How does a small helical protein grip a surface that mixes greasy side chains with serines, arginines and exposed loop backbone? Covering nonpolar groups is favourable, but burying a polar group costs energy unless it finds a partner. The target posing this problem is a LysR family transcriptional regulator from Microbacterium, possibly just one domain of it.

Target sequence: MPITLSTLQTFVAVVEHGSVIGASRACGYSPAAVSRQMSSLSLSLGVTLFVPQGRSIRPSEKALLLAARARVLLQEAESFDAYARALPGRLDDEGR

Starting binder, 78 residues: SEENKRAALEMQVIIIQYWMKEQAEEGGDIKEVEKNIPEFLAFLEEIAKNDPELQKAVEGIKQILKEFLEALKEMQED

The predicted pose of the binder on its target:
Amino acid sequence: MPITLSTLQTFVAVVEHGSVIGASRACGYSPAAVSRQMSSLSLSLGVTLFVPQGRSIRPSEKALLLAARARVLLQEAESFDAYARALPGRLDDEGR
Amino acid sequence: SEENKRAALEMQVIIIQYWMKEQAEEGGDIKEVEKNIPEFLAFLEEIAKNDPELQKAVEGIKQILKEFLEALKEMQED
């Protein structure tokens, strides 16, 4: 099952906020959808991603390593988008 | 694997527990809670598919979520 950029974006948001509700607000998905994405990612990779910590959840050590890699992938996706949008805009020039 | 399914279910239980706590503390919207509960349960039931021990655990979680929703409704009636 392929891992999607949106799942990686949500995963990084959970790591950064320490909460599914915080990630939900940042990403615009419901808390249940965020939770499903996290469990699907965990099952796909065979890695426990989050554990309890007092008032919040915290990433496991493997989740921290994966989040660092996920941030790199997300930055490259943003760079691709920026590159594509910066191409000479023949559609924009012609479509007006 | 079966070990990965147990770990995923345990992670879901933790997430749901913290979600419920945050809803109660923030005065969560009943309509949002009602919308999210079936979504949580559908995924839990998928994880527990073909595993009677996990199915039993999911039934316990379902009861907890039902009681949580009832408690939220009572708090907001008053």
């Amino acid at each position: 099952m392929p891992i999607t950029l949106s799942t990686l974006q949500t995963f990084v948001a959970v790591v950064e906020h320490g909460s599914v509700i915080g990630a939900s607000r940042a990403c615009g998905y419901s808390p249940a959808a965020v939770s499903r994405q996290m469990s699907s990612l965990s099952l796909s990779l065979g890695v426990t991603l989050f554990v309890p910590q007092g008032r919040s959840i915290r990433p496991s050590e493997k989740a921290l390593l994966l989040a660092a890699r996920a941030r790199v992938l997300l930055q490259e996706a943003e760079s691709f988008d920026a590159y594509a949008r910066a191409l000479p805009g023949r559609l924009d020039d012609e479509g007006r | 694997s079966e070990e990965n399914k147990r770990a995923a279910l345990e992670m879901q239980v933790i997430i749901i527990q913290y979600w419920m706590k945050e809803q109660a503390e923030e005065g969560g919207d009943i309509k949002e809670v009602e919308k999210n509960i079936p979504e949580f349960l559908a995924f839990l039931e998928e994880i527990a598919k073909n595993d009677p021990e996990l199915q039993k655990a999911v039934e316990g979680i379902k009861q907890i979520l039902k009681e949580f929703l009832e408690a939220l409704k009572e708090m907001q009636e008053d």

Every structure here, and every verdict on binding, is computed rather than measured. Each mutant is built on the working design, the best so far, and compared with it. Mutated residues are always the binder's, and the partners they touch are the target's.

Is binding predicted to improve with Ala7Arg, Gln12His and Asn36Gly? In the first helix, Ala7 grazes target Thr48 and Gln12 hydrogen-bonds to Ser35 and Ser39; in the second, Asn36 bonds to the Ala32 backbone. No, it stays about the same. Arg7 reaches the Gly46–Thr48 loop and His12 keeps both serine partners, while Gly36 loses its bond, so gains and losses may cancel.

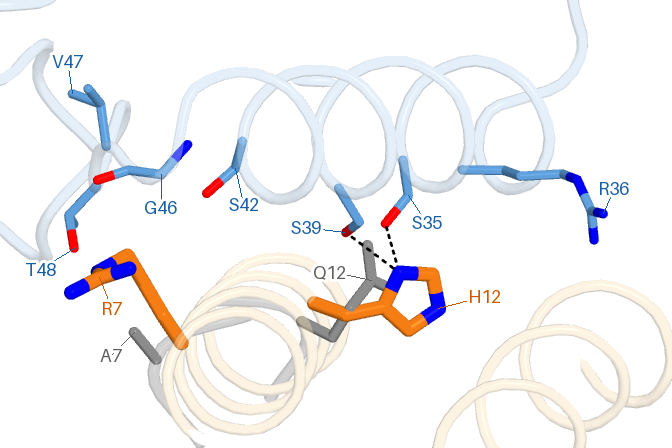
Gln12His and Ala7Arg near target Ser35, Ser39 and Gly46–Thr48, with old side chains gray, new ones orange and target residues blue. Only one of the repeated predictions is pictured each time, with dashes for its possible hydrogen bonds; the text follows the consensus of the predictions, so the two can differ.

Better, worse or a tie: what is predicted for Glu22Ile, Glu26Gln and Glu39Asn? Glu22 rests on target Ile21, Glu26 forms a salt bridge with Arg25, and Glu39 bonds to Ser30. Worse. The mutant has no reliable placement on the target. Three negative charges go at once, and their effects cannot be separated.

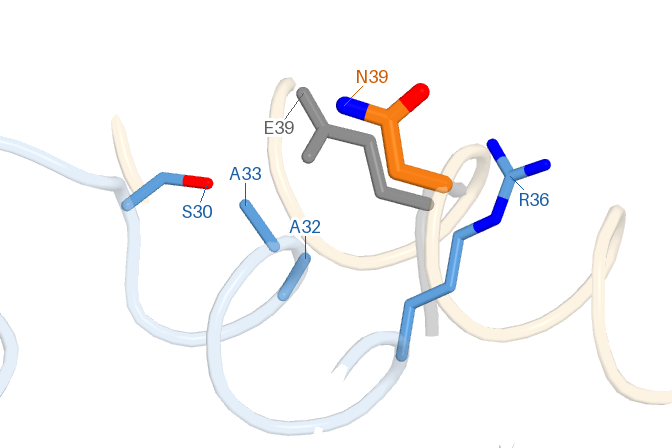
Glu39Asn near target Ser30, Ala32 and Arg36.

Would you expect Gln23Asp, Phe40Leu and Phe43Arg to destabilise the complex? Gln23 brushes target Ile21, Phe40 covers Pro31, Ala32 and Ser35, and Phe43 lies against Arg36 and Ser39. Yes, it is likely destabilised, and its arrangement becomes uncertain. Lost aromatic packing could contribute, as could a positive charge beside target Arg36.

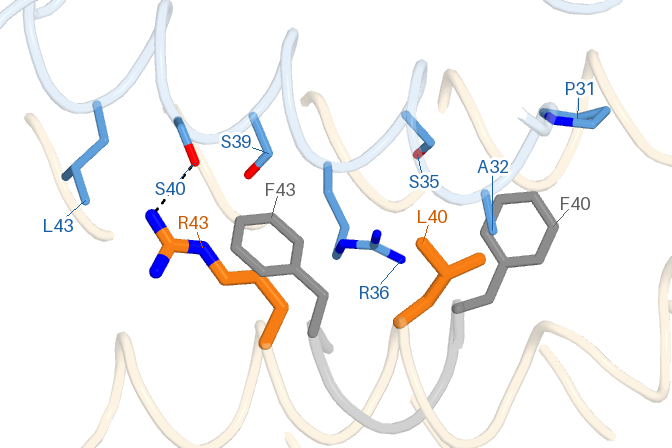
Phe43Arg and Phe40Leu near target Pro31, Ala32, Arg36 and Ser39.

Might Glu22Leu, changing only the glutamate against target Ile21, make a weaker binder? Yes, weaker in the prediction, with no dependable bound structure. Leucine looks a natural partner for isoleucine, but the result suggests that glutamate's polar end matters here.

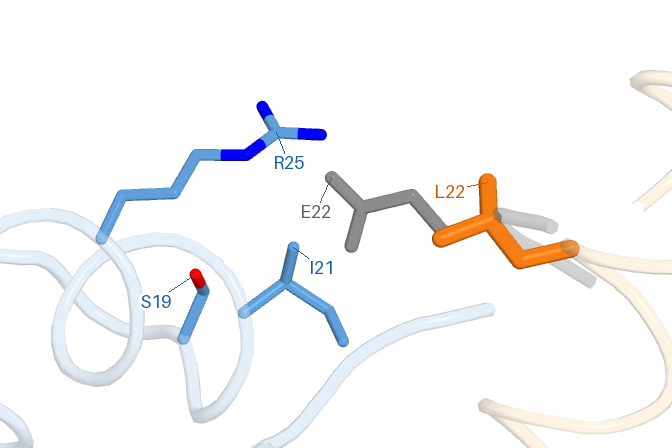
Glu22Leu near target Ser19, Ile21 and Arg25.

Does the modelled binder hold on better with Asn36Phe, which replaces the side chain bonded to target Ala32? No, worse, and where it sits is unclear. A ring cannot make that hydrogen bond and may be too bulky so close to the target helix.

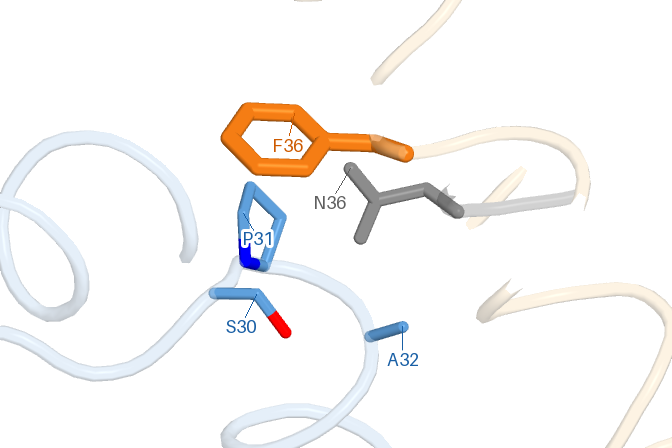
Asn36Phe near target Ser30, Pro31 and Ala32.

How would you rate Glu22Trp with Asn36Phe, at the contacts with target Ile21 and Ala32: better, worse or tied? Worse, by prediction, with no trustworthy docking. Phe36 is already unfavourable alone, so this says little about tryptophan except that it brings no rescue.

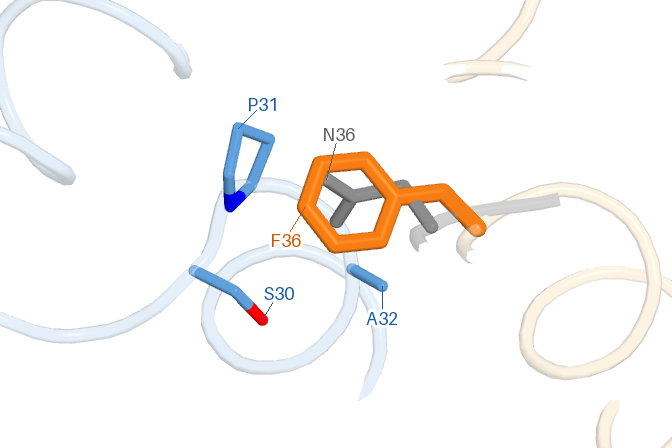
Asn36Phe, from the double mutant, near target Ser30, Pro31 and Ala32.

Should Lys5Arg and Asn36Ala loosen the complex? Lys5 only skims target Leu43, while Asn36 bonds to Ala32. Yes, the complex is likely less stable, and the model cannot place the binder convincingly. The missing bond is a suspect, although the earlier Gly36 mutant ties without it, and Arg5 may share responsibility.

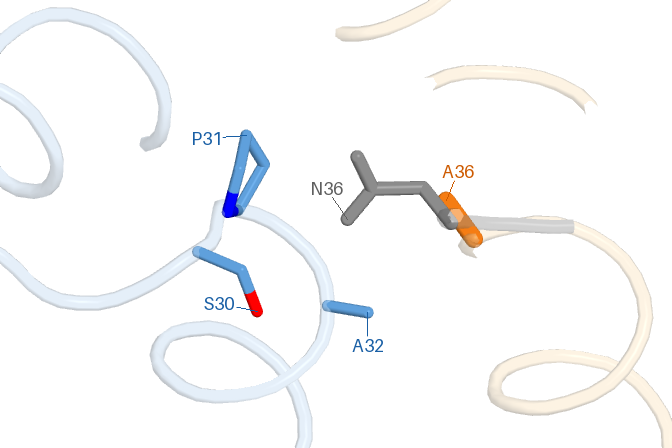
Asn36Ala near target Ser30, Pro31 and Ala32.

Could Ala7Ile weaken binding, given that the alanine hardly reaches target Thr48? Not weaker; far stronger, in fact, as predicted. Ile7 packs against Gly46, Val47 and Thr48, and binder Asn4 now bonds to the target's Leu43 backbone. The larger nonpolar side chain probably fills space beside the loop and seats this end of the helix. Ala7Ile enters the working design.

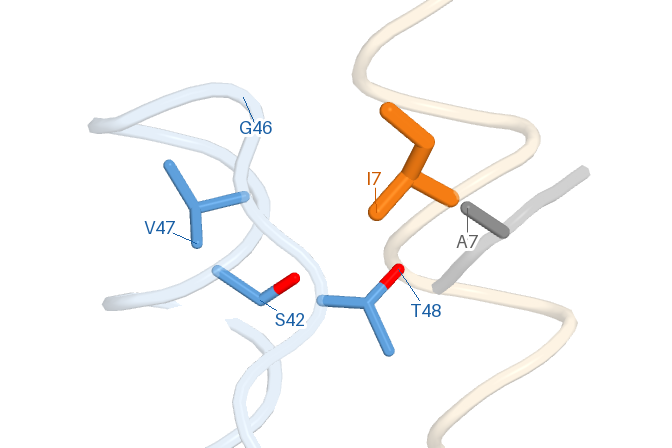
Ala7Ile near target Ser42, Gly46, Val47 and Thr48.

Is the binder expected to do better with Asn4Tyr? Asn4 has that bond to target Leu43 and also touches Gly46. No, far worse. Tyr4 still touches Leu43, but the bond is gone, and binder Lys5, Ile7 and Ala8 each lose a contact. The ring apparently unseats this end of the helix.

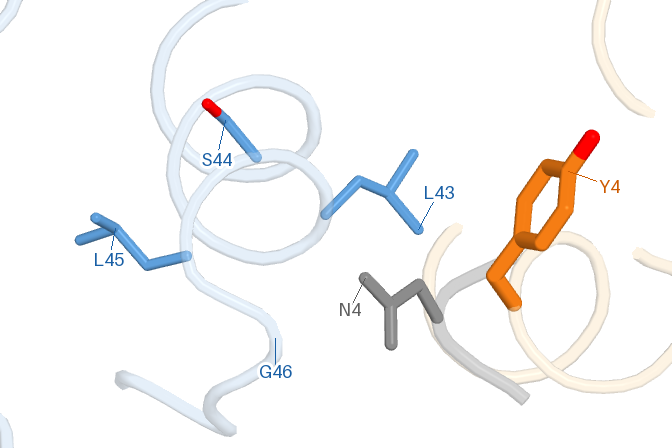
Asn4Tyr near target Leu43, Ser44 and Gly46.

Do Trp19Met, Glu39Tyr and Phe43Tyr come out better, worse or level? Trp19 covers target Ile21 and Pro31, Glu39 meets Ser30 and Ala32, and Phe43 meets Arg36, Ser39 and Ser40. Worse, in the model. Met19 and Tyr43 keep their neighbours, but Tyr39 finds no lasting partner and binder Asn36 loses its bond. The second helix may sit less well, though no single cause is isolated.

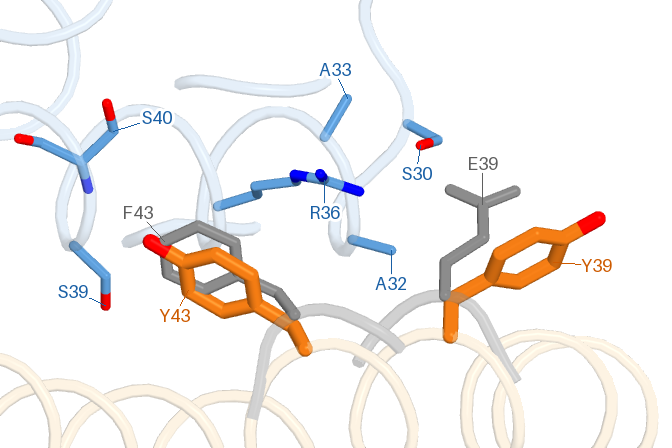
Phe43Tyr and Glu39Tyr near target Ser30, Ala32, Arg36 and Ser40.

Would you expect Gln12Ala and Leu54Met to destabilise the complex? Gln12 bonds to target Ser35 and Ser39, while Leu54, in the third helix, makes no sustained target contact. No, it is likely stabilised greatly. Target Ser39 now bonds to the binder backbone at Ala8 and Ala12, and Met54 stays off the interface. A smaller residue may let the helices approach more closely, but an indirect effect of Met54 is possible. Both mutations are kept.

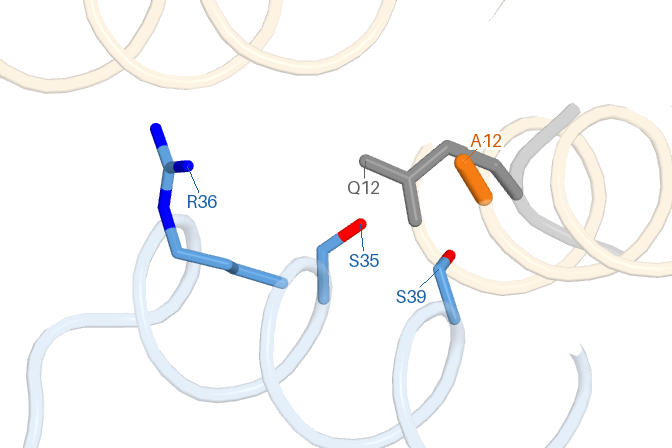
Gln12Ala near target Ser35, Arg36 and Ser39.

Might Asn4Arg, again replacing the partner of the target's Leu43 backbone, give a weaker binder? Not weaker, just about equivalent in the prediction. Arg4 bonds to the backbone of both Leu43 and Ser44, apparently preserving the role that tyrosine loses. The working design keeps Asn4.

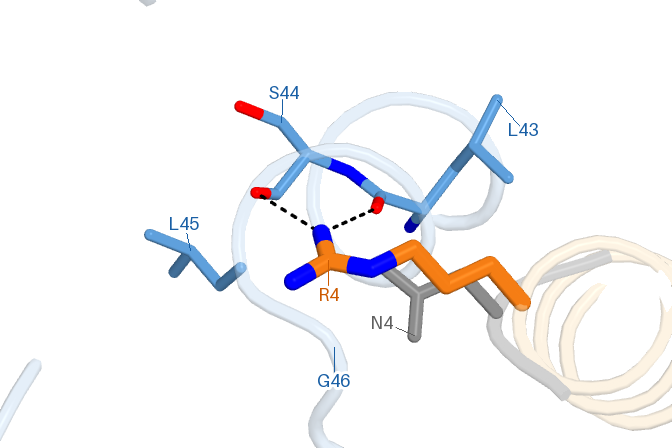
Asn4Arg near target Leu43, Ser44 and Gly46.

Does predicted binding improve with Lys5Phe, Glu22Phe and Phe43Thr? Lys5 grazes target Leu43, Phe43 lies on Arg36 and Ser39, and Glu22 now bonds to Ser19 and the backbone of Val20 and Ile21. No, it is far worse, with no credible bound arrangement. Phenylalanine cannot replace those bonds, which fits the other nonpolar substitutions at 22, though the accompanying mutations may contribute.

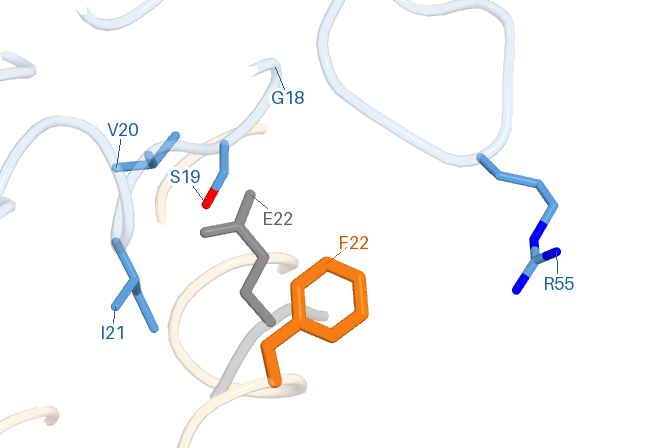
Glu22Phe near target Ser19, Val20 and Ile21, with the mutant laid onto the earlier design's pose.

Better, worse or tied: where does Asn36Asp fall? Asn36 touches target Pro31 and bonds to the Ala32 backbone. Far worse, as computed. Asp36 makes only glancing contact, and binder Ala8 and Met11 lose touch with target Ser39. Aspartate has nearly the same shape but cannot donate a side-chain hydrogen bond, and its charge may be costly in this tight spot.

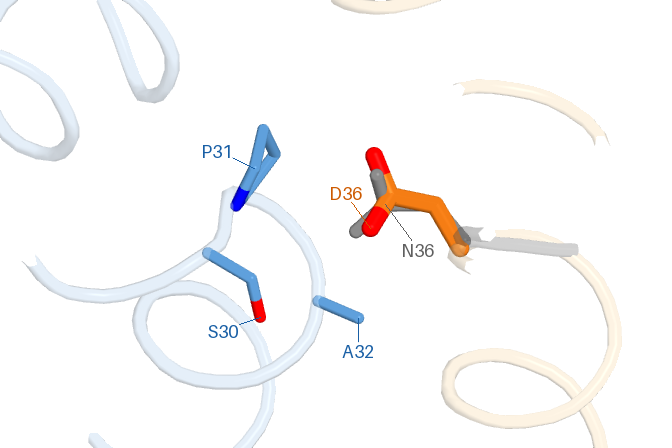
Asn36Asp near target Ser30, Pro31 and Ala32.

Should Glu39Asp, shortening the acid that rests on target Ala32, make the complex less stable? No, stability likely stays the same. Asp39 trades that contact for a bond from its backbone to Arg36, so side-chain length seems to matter little. Glu39 stays.

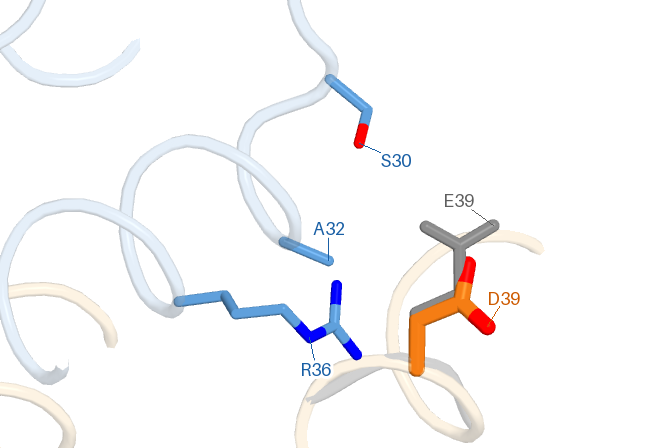
Glu39Asp near target Ser30, Ala32 and Arg36.

Could Met11Gln, Ile15Phe and Phe43Asn weaken the binder? Met11 spans target residues from Met38 to Phe50, Ile15 touches Val20, Ser35 and Met38, and Phe43 lies on Arg36 and Ser39. Not weaker; the prediction is stronger. Gln11 bonds to the backbone of Leu49 and Phe50, Phe15 additionally reaches Val14, Val34, Phe50 and Ile57, and Asn43 bonds to Ser39, which loses its bonds to the binder backbone. A fuller hydrophobic pocket with satisfied polar edges is a plausible explanation, but credit belongs to the set. All three join the working design.

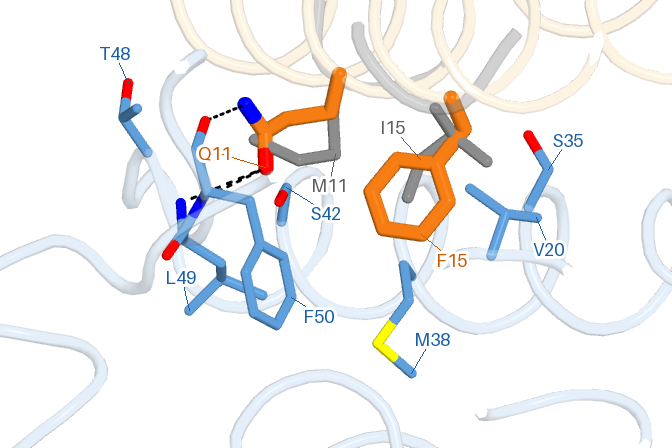
Ile15Phe and Met11Gln near target Val20, Met38, Leu49 and Phe50.

Is binding expected to be tighter with Lys5His, Ile7Leu and Glu39Asp? The old residues touch target Leu43, Gly46 and Ala32, respectively. No, about the same. His5 keeps Leu43, Leu7 meets Gly46 and Val47, and Asp39 makes only faint contact. The chemistry changes little, and none is adopted.

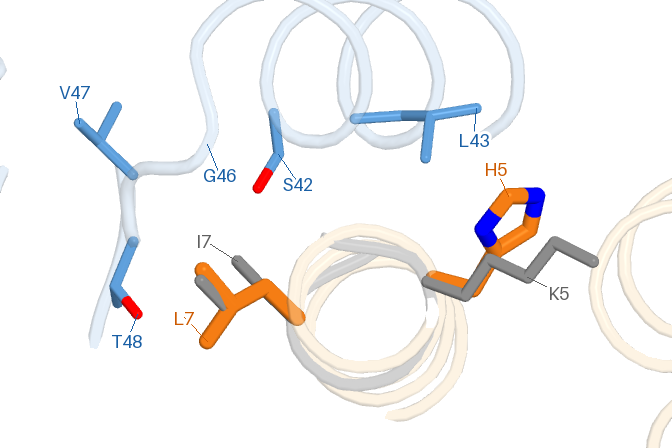
Ile7Leu and Lys5His near target Leu43, Gly46 and Val47.

Would you call Ala8Asn with Tyr18Leu better, worse or a tie? Ala8 sits against target Ser39 and Leu43, while Tyr18 lies along Pro52 and Arg55–Ile57 and bonds to the Gly54 backbone. Far worse, by prediction. Asn8 bonds to Ser39, but Leu18 shifts toward Ser19 and Val20, losing the Gly54 bond, and binder Asn4 and Ile7 lose their hold. Crowding at 8, loss of the tyrosine or both could be responsible.

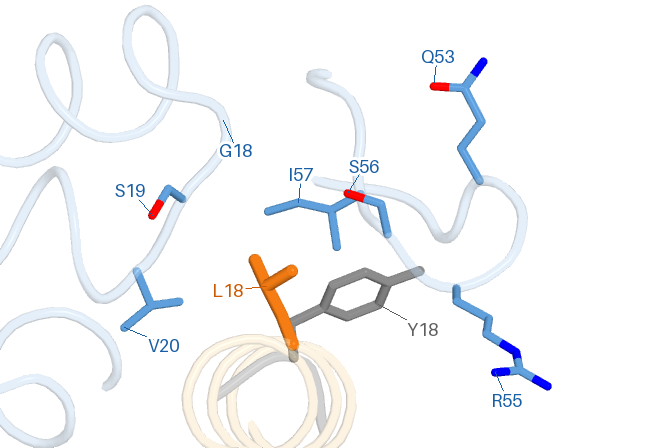
Tyr18Leu near target Ser19, Val20, Arg55 and Ile57.

Would you expect Glu26Gln to destabilise the complex? Glu26 touches target Ile21 and pairs with Arg25. No, stability is likely unchanged. Gln26 hydrogen-bonds to Arg25, suggesting that a neutral partner suffices. Glu26 is retained.

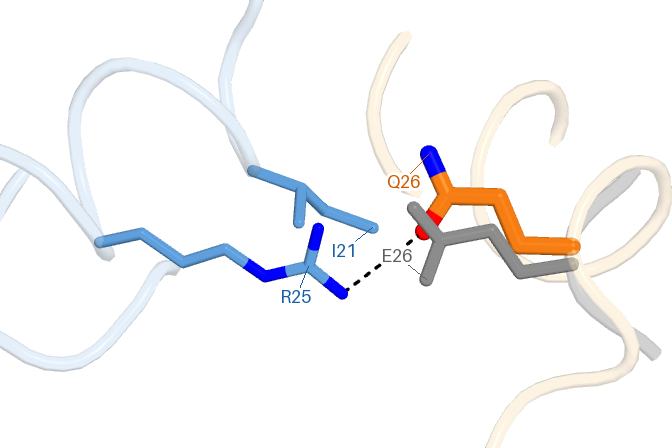
Glu26Gln near target Ile21 and Arg25.

The best design carries Ala7Ile, Met11Gln, Gln12Ala, Ile15Phe, Phe43Asn and Leu54Met. It is predicted to bind far better than the starting binder, with a confidently modelled interface.

Final sequence: SEENKRIALEQAVIFIQYWMKEQAEEGGDIKEVEKNIPEFLANLEEIAKNDPEMQKAVEGIKQILKEFLEALKEMQED

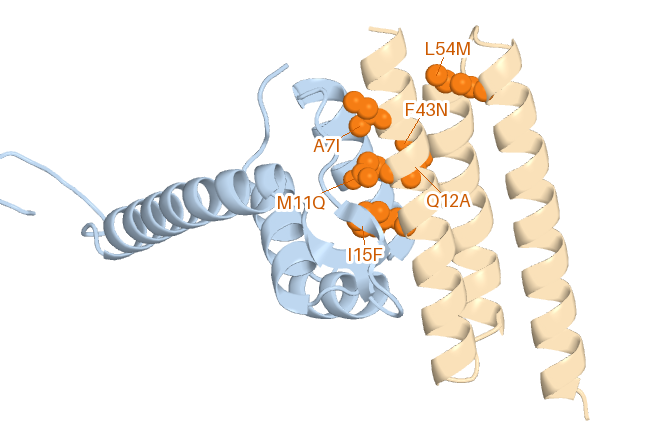
The whole final complex, with the target pale blue, the binder pale orange and side chains that differ from the start as orange spheres.

What does this target want? The predictions favour a first helix that combines nonpolar packing with hydrogen bonds to exposed backbone. On the binder, that means isoleucine or perhaps leucine at 7 beside target Gly46, and a donor such as asparagine or arginine at 4 for the Leu43 backbone. Glu22 bonds along target Ser19–Ile21, and Asn36 in the second helix bonds to Ala32.

Less certainly, because these positions were changed only in groups, they favour alanine at 8 and 12, Gln11 against the target's Leu49–Phe50 backbone, Phe15 in the hydrophobic pocket, Tyr18 along the Gly54–Ile57 stretch, Trp19 and Phe40 over Pro31, and Asn43 beside Ser39. Position 26 accepts glutamate or glutamine, and 39 either acid.

The predictions argue against tyrosine at 4, nonpolar replacements for Glu22, and phenylalanine or aspartate at 36. Added bulk appears useful where it fills a gap and costly where it displaces a partner of the target's backbone.